Q: The target is a BrnT family toxin from bacteria: MDDIILAECIGFEWDDGNRIKNRIKHEVLHWECEQVFFNSPILIQQDVKHSQCETRYYILGQTDAGRKLFIVFTIRNQLVRVISARDMSKKERYAYEKA

The starting binder is: MEIEAPTIDEPLSPFGYLRFAYNVVKDWRRARGMLNSDLIESLSMELTPTRARIRFVMASGNEYIVDLELEDRRIRVAILYVYLR

The predicted pose of the binder on its target:
């Protein structure tokens, strides 16, 4: 399945702020986030409410170990920039598993 | 170490090349019982219309490079290079 939103991306952009914040707050490592983007199935939607200045998206997916994550990201210069990452809520897991 | 990997005959996007390369590395590591022992620290891709090079640097210092030869967005040849510390 070709993902139109991610199609032209060539990698990920991390800075220490995002890496440390997600690790401390939700115990999500940056490579766990990257795995989500590579493991099927994925669900991606634009976050219209928070896309006024820079388009934001969220993705539902799973790591290599099967950990189900909700990730908010943007795309800048063909690079995925993770804004936040956490485990899926019950509602999000239900939506992910039906797709 | 240099390994020719199986390819898929379909046109891909730039992210599709990245995903393909990720799975090449993952499959090689799984076959050798290494999947759960070494985490990706960084990943990068250099891309032209005819070639892609994807580099994985692991927390251990191990390195994997996947070189792709491309024609009309299709992977014609895929080579995995493995550098273990």
């Amino acid at each position: 399945m070709d993902d139109i939103i991610l199609a032209e991306c060539i990698g990920f952009e991390w800075d220490d702020g995002n890496r440390i914040k997600n690790r401390i707050k939700h115990e999500v490592l940056h490579w766990e986030c990257e795995q989500v983007f590579f493991n099927s199935p994925i669900l991606i939607q634009q976050d219209v409410k928070h896309s006024q200045c820079e388009t934001r998206y969220y993705i539902l997916g799973q790591t290599d170990a099967g950990r189900k994550l909700f990730i908010v990201f943007t795309i800048r210069n063909q690079l995925v920039r993770v804004i936040s990452a956490r485990d899926m809520s019950k509602k999000e897991r239900y939506a992910y598993e039906k797709a | 170490m240099e390994i020719e990997a199986p390819t898929i005959d379909e046109p891909l996007s730039p992210f599709g090349y990245l995903r393909f390369a990720y799975n090449v590395v993952k499959d090689w590591r799984r076959a050798r019982g290494m999947l759960n022992s070494d985490l990706i620290e960084s990943l990068s891709m250099e891309l032209t219309p005819t070639r892609a090079r994807i580099r994985f640097v692991m927390a251990s210092g191990n390195e994997y490079i996947v070189d792709l030869e491309l024609e009309d967005r299709r992977i014609r040849v895929a080579i995995l290079y493995v550098y273990l510390r």

A: Every structure and binding outcome here comes from a model, and none is a measurement.

Q: How is predicted binding affected by F15→M/L18→F in the binder?

A: Very negatively. In helix 1, F15 packs against target L6, A7, C9, F37 and F38, with backbone hydrogen bonds to A7 and C9. Methionine loses C9 and F37, while F18 keeps target F38 and adds I10 and G11. Binder K26 and E41 also lose hydrogen bonds, although R19 gains a salt bridge. Losing the ring at 15 may be costly, but the mutations aren't tested separately. The starting design remains the reference.

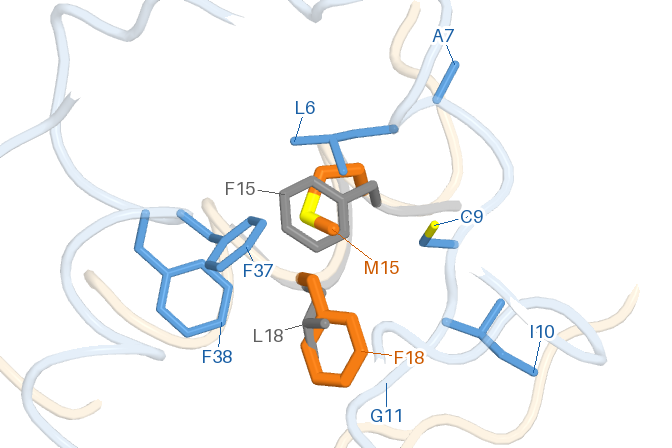
F15→M/L18→F near target L6, A7, C9, I10, F37 and F38, with old side chains gray, new ones orange and target residues blue. In every panel, a dashed line is a polar contact in that particular model; the text follows the consensus of the predictions, so the two can differ.

Q: Is it true that S13→P would leave binding unaffected?

A: Yes, essentially, in the model. This loop serine touches target A7 and hydrogen-bonds to its backbone. Proline keeps only the packing, so the bond seems dispensable. The reference stays.

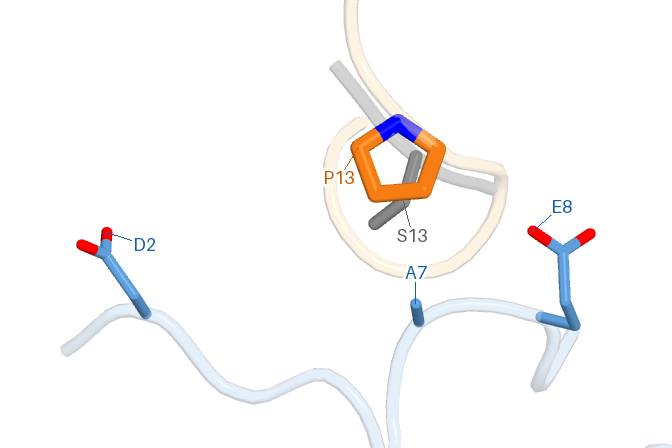
S13→P beside target D2, A7 and E8.

Q: If we make S13→Q, do we lose affinity?

A: No, predicted affinity is kept. Glutamine still rests on target A7 and trades that hydrogen bond for one involving backbone with target D2. The position looks tolerant, but the mutation isn't adopted.

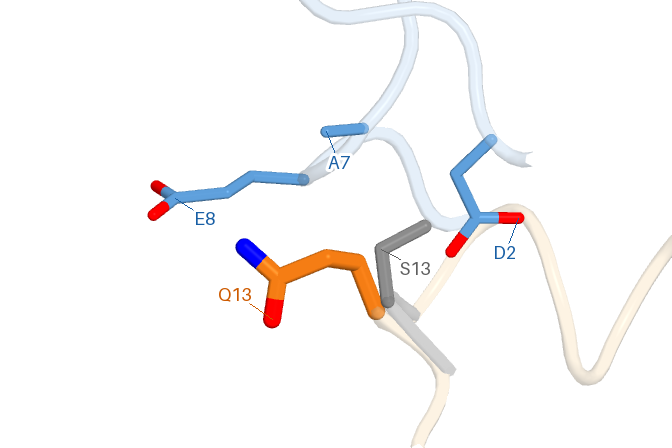
S13→Q with target D2, A7 and E8.

Q: How is binding affected by L43→Q?

A: It isn't, really, as modelled. This strand 2 leucine lies against target F12 and F38, and polar glutamine retains only F12. New contacts from binder S13 and R19 to target D2 may compensate. The reference keeps leucine.

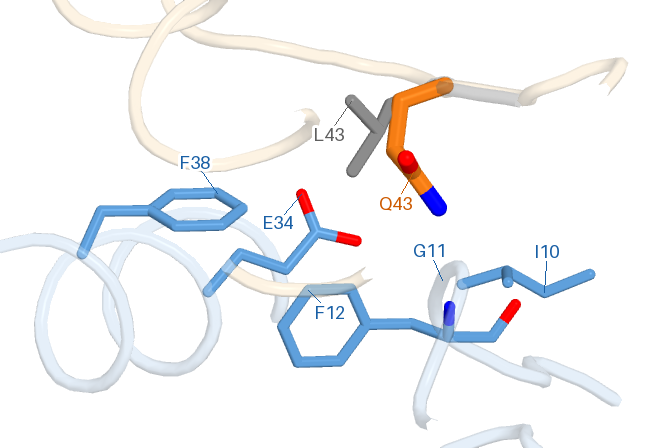
L43→Q among target F12, E34 and F38.

Q: Would F15→E/M45→G leave binding unaffected?

A: No, predicted binding drops sharply, and the binder can't be placed reliably. Glutamate brings charge to the hydrophobic patch F15 covers, while glycine removes the strand 2 side chain touching target I10. Either could hurt, and neither is kept.

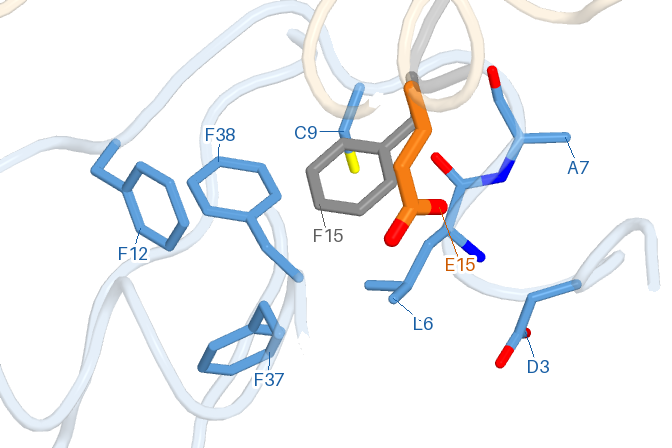
F15→E overlaid on the reference pose, near target L6, A7, F37 and F38.

Q: Do we lose affinity with P14→L?

A: No, computed affinity holds. At the start of helix 1, proline touches target E8. Leucine keeps that, reaches target I10 and adds a backbone hydrogen bond with A7. The extra contacts bring no clear benefit, so proline stays.

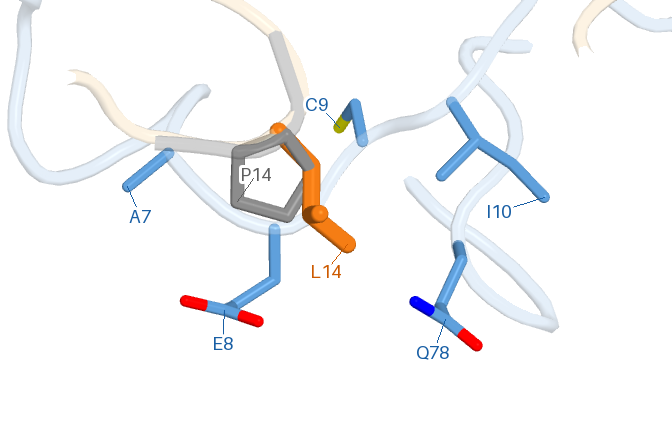
P14→L beside target A7, E8 and I10.

Q: What does F15→V/L39→I do to binding?

A: It falls steeply in the prediction, leaving no dependable bound arrangement. Valine is hydrophobic but probably too short to span F15's patch. Isoleucine also reshapes a loop residue that leans on target W31, so the blame is uncertain. Both are dropped.

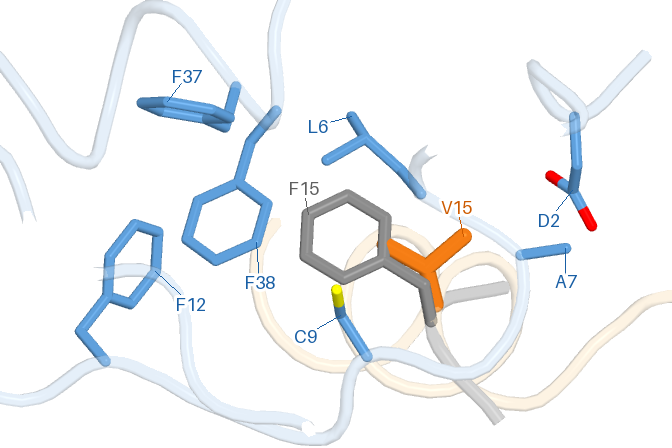
F15→V near target L6, A7, F37 and F38.

Q: Is it true that F15→R would leave binding unaffected?

A: No, modelled binding collapses, with no trustworthy complex. This mutation isolates position 15: a flexible, charged side chain apparently can't replace a flat ring against target L6, F37 and F38. Phenylalanine stays.

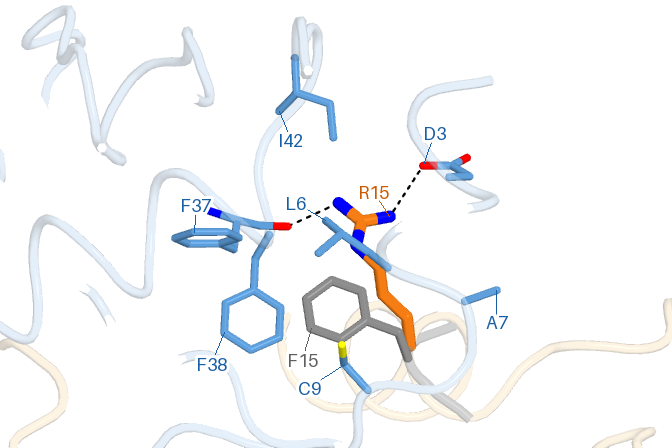
F15→R among target L6, A7, F37 and F38.

Q: If we make S13→P/I40→T, do we lose affinity?

A: No, we're predicted to gain it, and this becomes the reference. P13 again just packs on target A7. Loop residue I40 only grazes target H30, W31 and E34, whereas T40 makes a hydrogen bond involving backbone with H30. Since S13→P alone is neutral, the smaller, polar threonine probably supplies the gain.

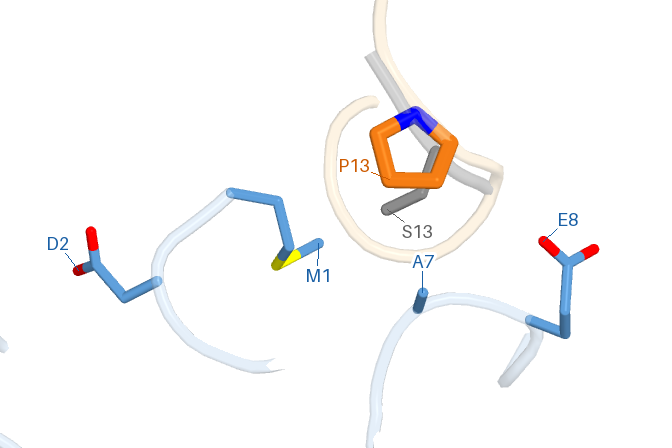
S13→P near target M1, D2, A7 and E8.

Q: How is binding affected by F15→L/Y22→P?

A: Very negatively, according to the model, which finds no convincing way to seat the binder. Leucine lacks F15's ring. Proline may distort helix 1, and it removes Y22's packing on target Q35 and F38 and its hydrogen bond to D64. Either could explain the loss, and the reference stands.

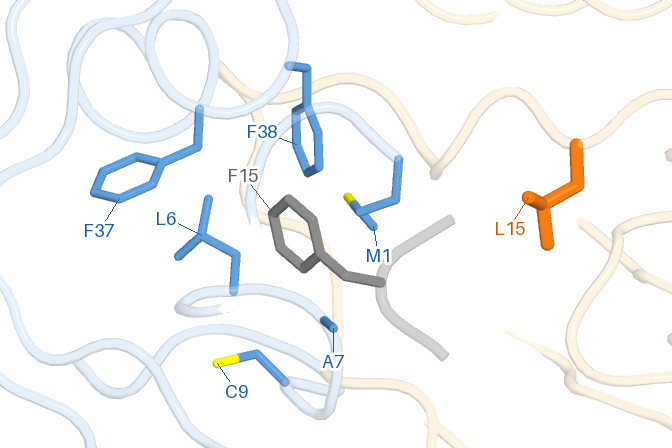
F15→L superimposed on the reference pose, with target L6, A7, F37 and F38.

Q: Would T40→V/L43→I leave binding unaffected?

A: No, binding is expected to drop. Valine resembles threonine in shape but has no hydroxyl; it loses the bond with target H30 and merely brushes W31. I43 touches target F38 just as leucine does. That suggests position 40 is responsible, without isolating it. Neither carries forward.

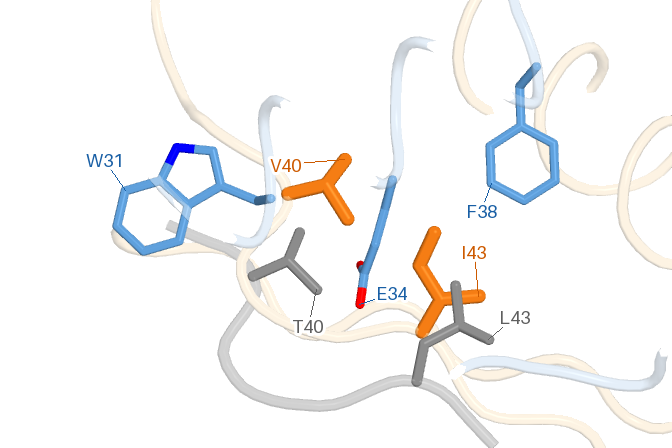
T40→V/L43→I beside target W31, E34 and F38.

Q: Does Y22→F/M45→R cost affinity?

A: Yes, predicted affinity falls. F22 keeps target Q35 and F38 and adds W31, but without a hydroxyl it can't hydrogen-bond to D64. R45 still touches target I10 and adds a bond to its backbone. The lost D64 bond or the new charge could be responsible. The reference is unchanged.

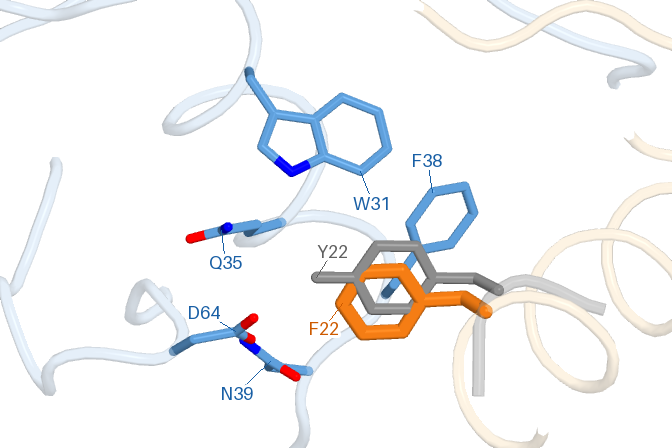
Y22→F among target W31, Q35, F38 and D64.

Q: How is binding affected by L39→H?

A: Positively, in the prediction, so H39 joins the reference. Both residues pack against target W31, so the contacts alone don't explain it. Histidine's flat, polar ring may suit the tryptophan better.

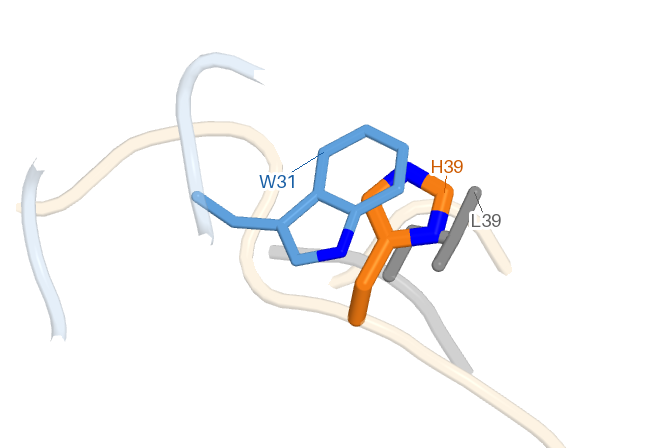
L39→H next to target W31.

Q: Is it true that G16→I/H39→L would leave binding unaffected?

A: No, computed binding drops. G16 in helix 1 has no lasting target contact, while isoleucine reaches target D2. Binder P14 and L18 pick up target I10, but R19 loses its hydrogen bond to the target's F37 backbone. L39 still touches target W31, yet reverses a favorable mutation, which may account for the decline. Neither is retained.

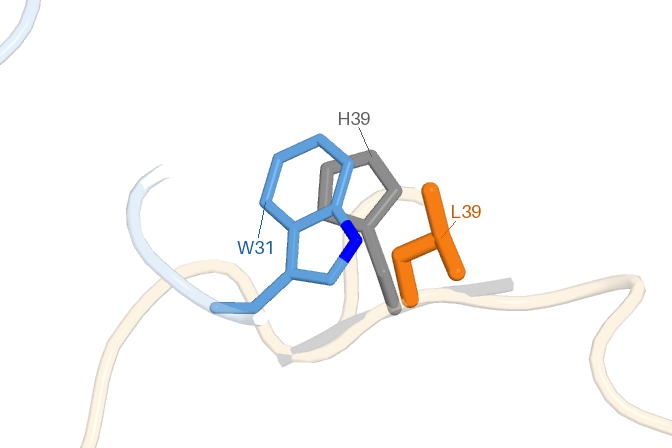
H39→L alongside target W31.

Q: If we make N23→H, do we lose affinity?

A: No, the model predicts a gain, and this is the new reference. Asparagine in helix 1 hardly reaches target F38, whereas histidine hydrogen-bonds to its backbone. That plausibly secures the helix beside a residue it already packs against.

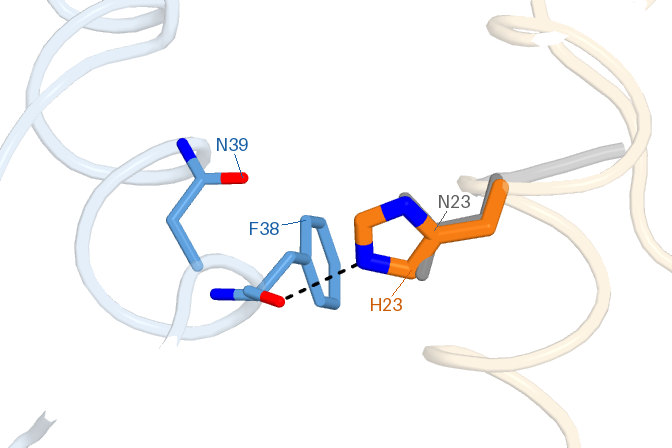
N23→H near target F38 and N39.

Q: How is binding affected by I54→V?

A: Hardly at all, as computed. Neither residue at this strand 3 position keeps contact with the target, and trimming a methyl group seems tolerated. The reference keeps isoleucine.

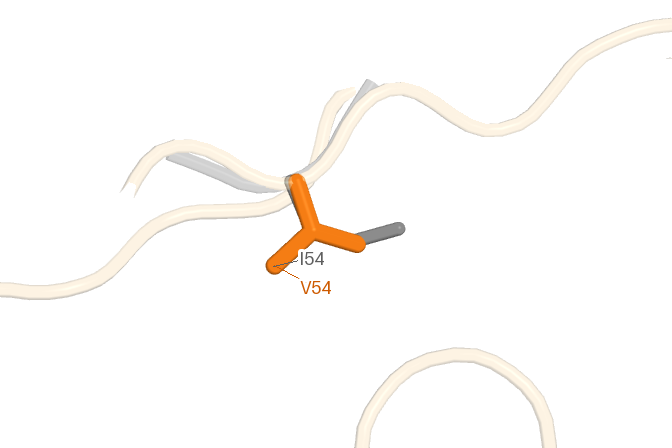
I54→V, with no target residue close enough to draw.

Q: Would M58→R leave binding unaffected?

A: Yes, essentially, by prediction. This strand 3 position also makes no sustained target contact with either side chain, which probably explains why the added charge matters little. Methionine stays.

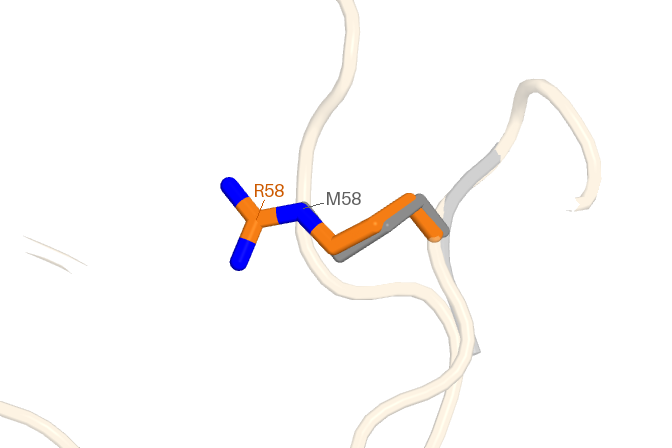
M58→R, with no target residue near enough to show.

Q: Which design is best overall?

A: The one carrying S13→P/N23→H/L39→H/I40→T. It is predicted to bind far better than the start, with a confidently modelled interface. Its sequence is: MEIEAPTIDEPLPPFGYLRFAYHVVKDWRRARGMLNSDHTESLSMELTPTRARIRFVMASGNEYIVDLELEDRRIRVAILYVYLR

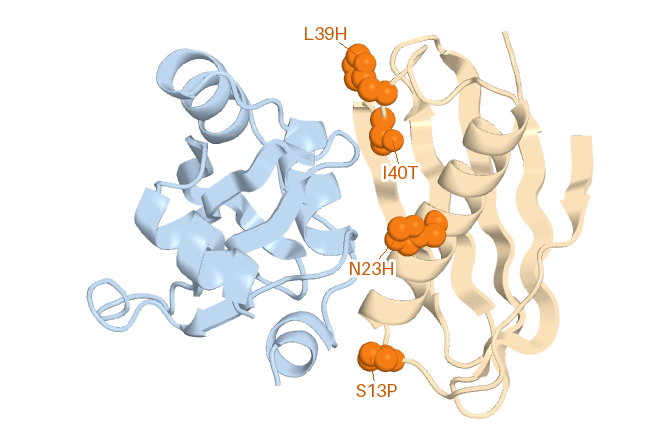
The final complex, with the target pale blue, the binder pale orange and side chains that differ from the start as orange spheres.

Q: What does this target want from a binder?

A: The predictions favor phenylalanine at binder position 15, covering the hydrophobic patch around target L6, F37 and F38, with backbone bonds to A7 and C9. Every variant replacing it fares far worse, though only arginine is tried alone.

Binder L18, R19, Y22 and L43 gather around target F38, and M45 covers I10. Polar groups complete the interface: R19 and H23 bond to the backbone of target F37 and F38, R19 pairs with D3, Y22 and K26 engage D64, and E41 bonds with H30. Histidine is favored over leucine at 39, against target W31. Threonine looks preferable to isoleucine or valine at 40, although its bond with H30 isn't evident in the final model.

Positions 13, 14, 43, 54 and 58 tolerate the single mutations tried. The predictions argue against shrinking or charging position 15 and, less certainly, against proline or loss of the hydroxyl at 22.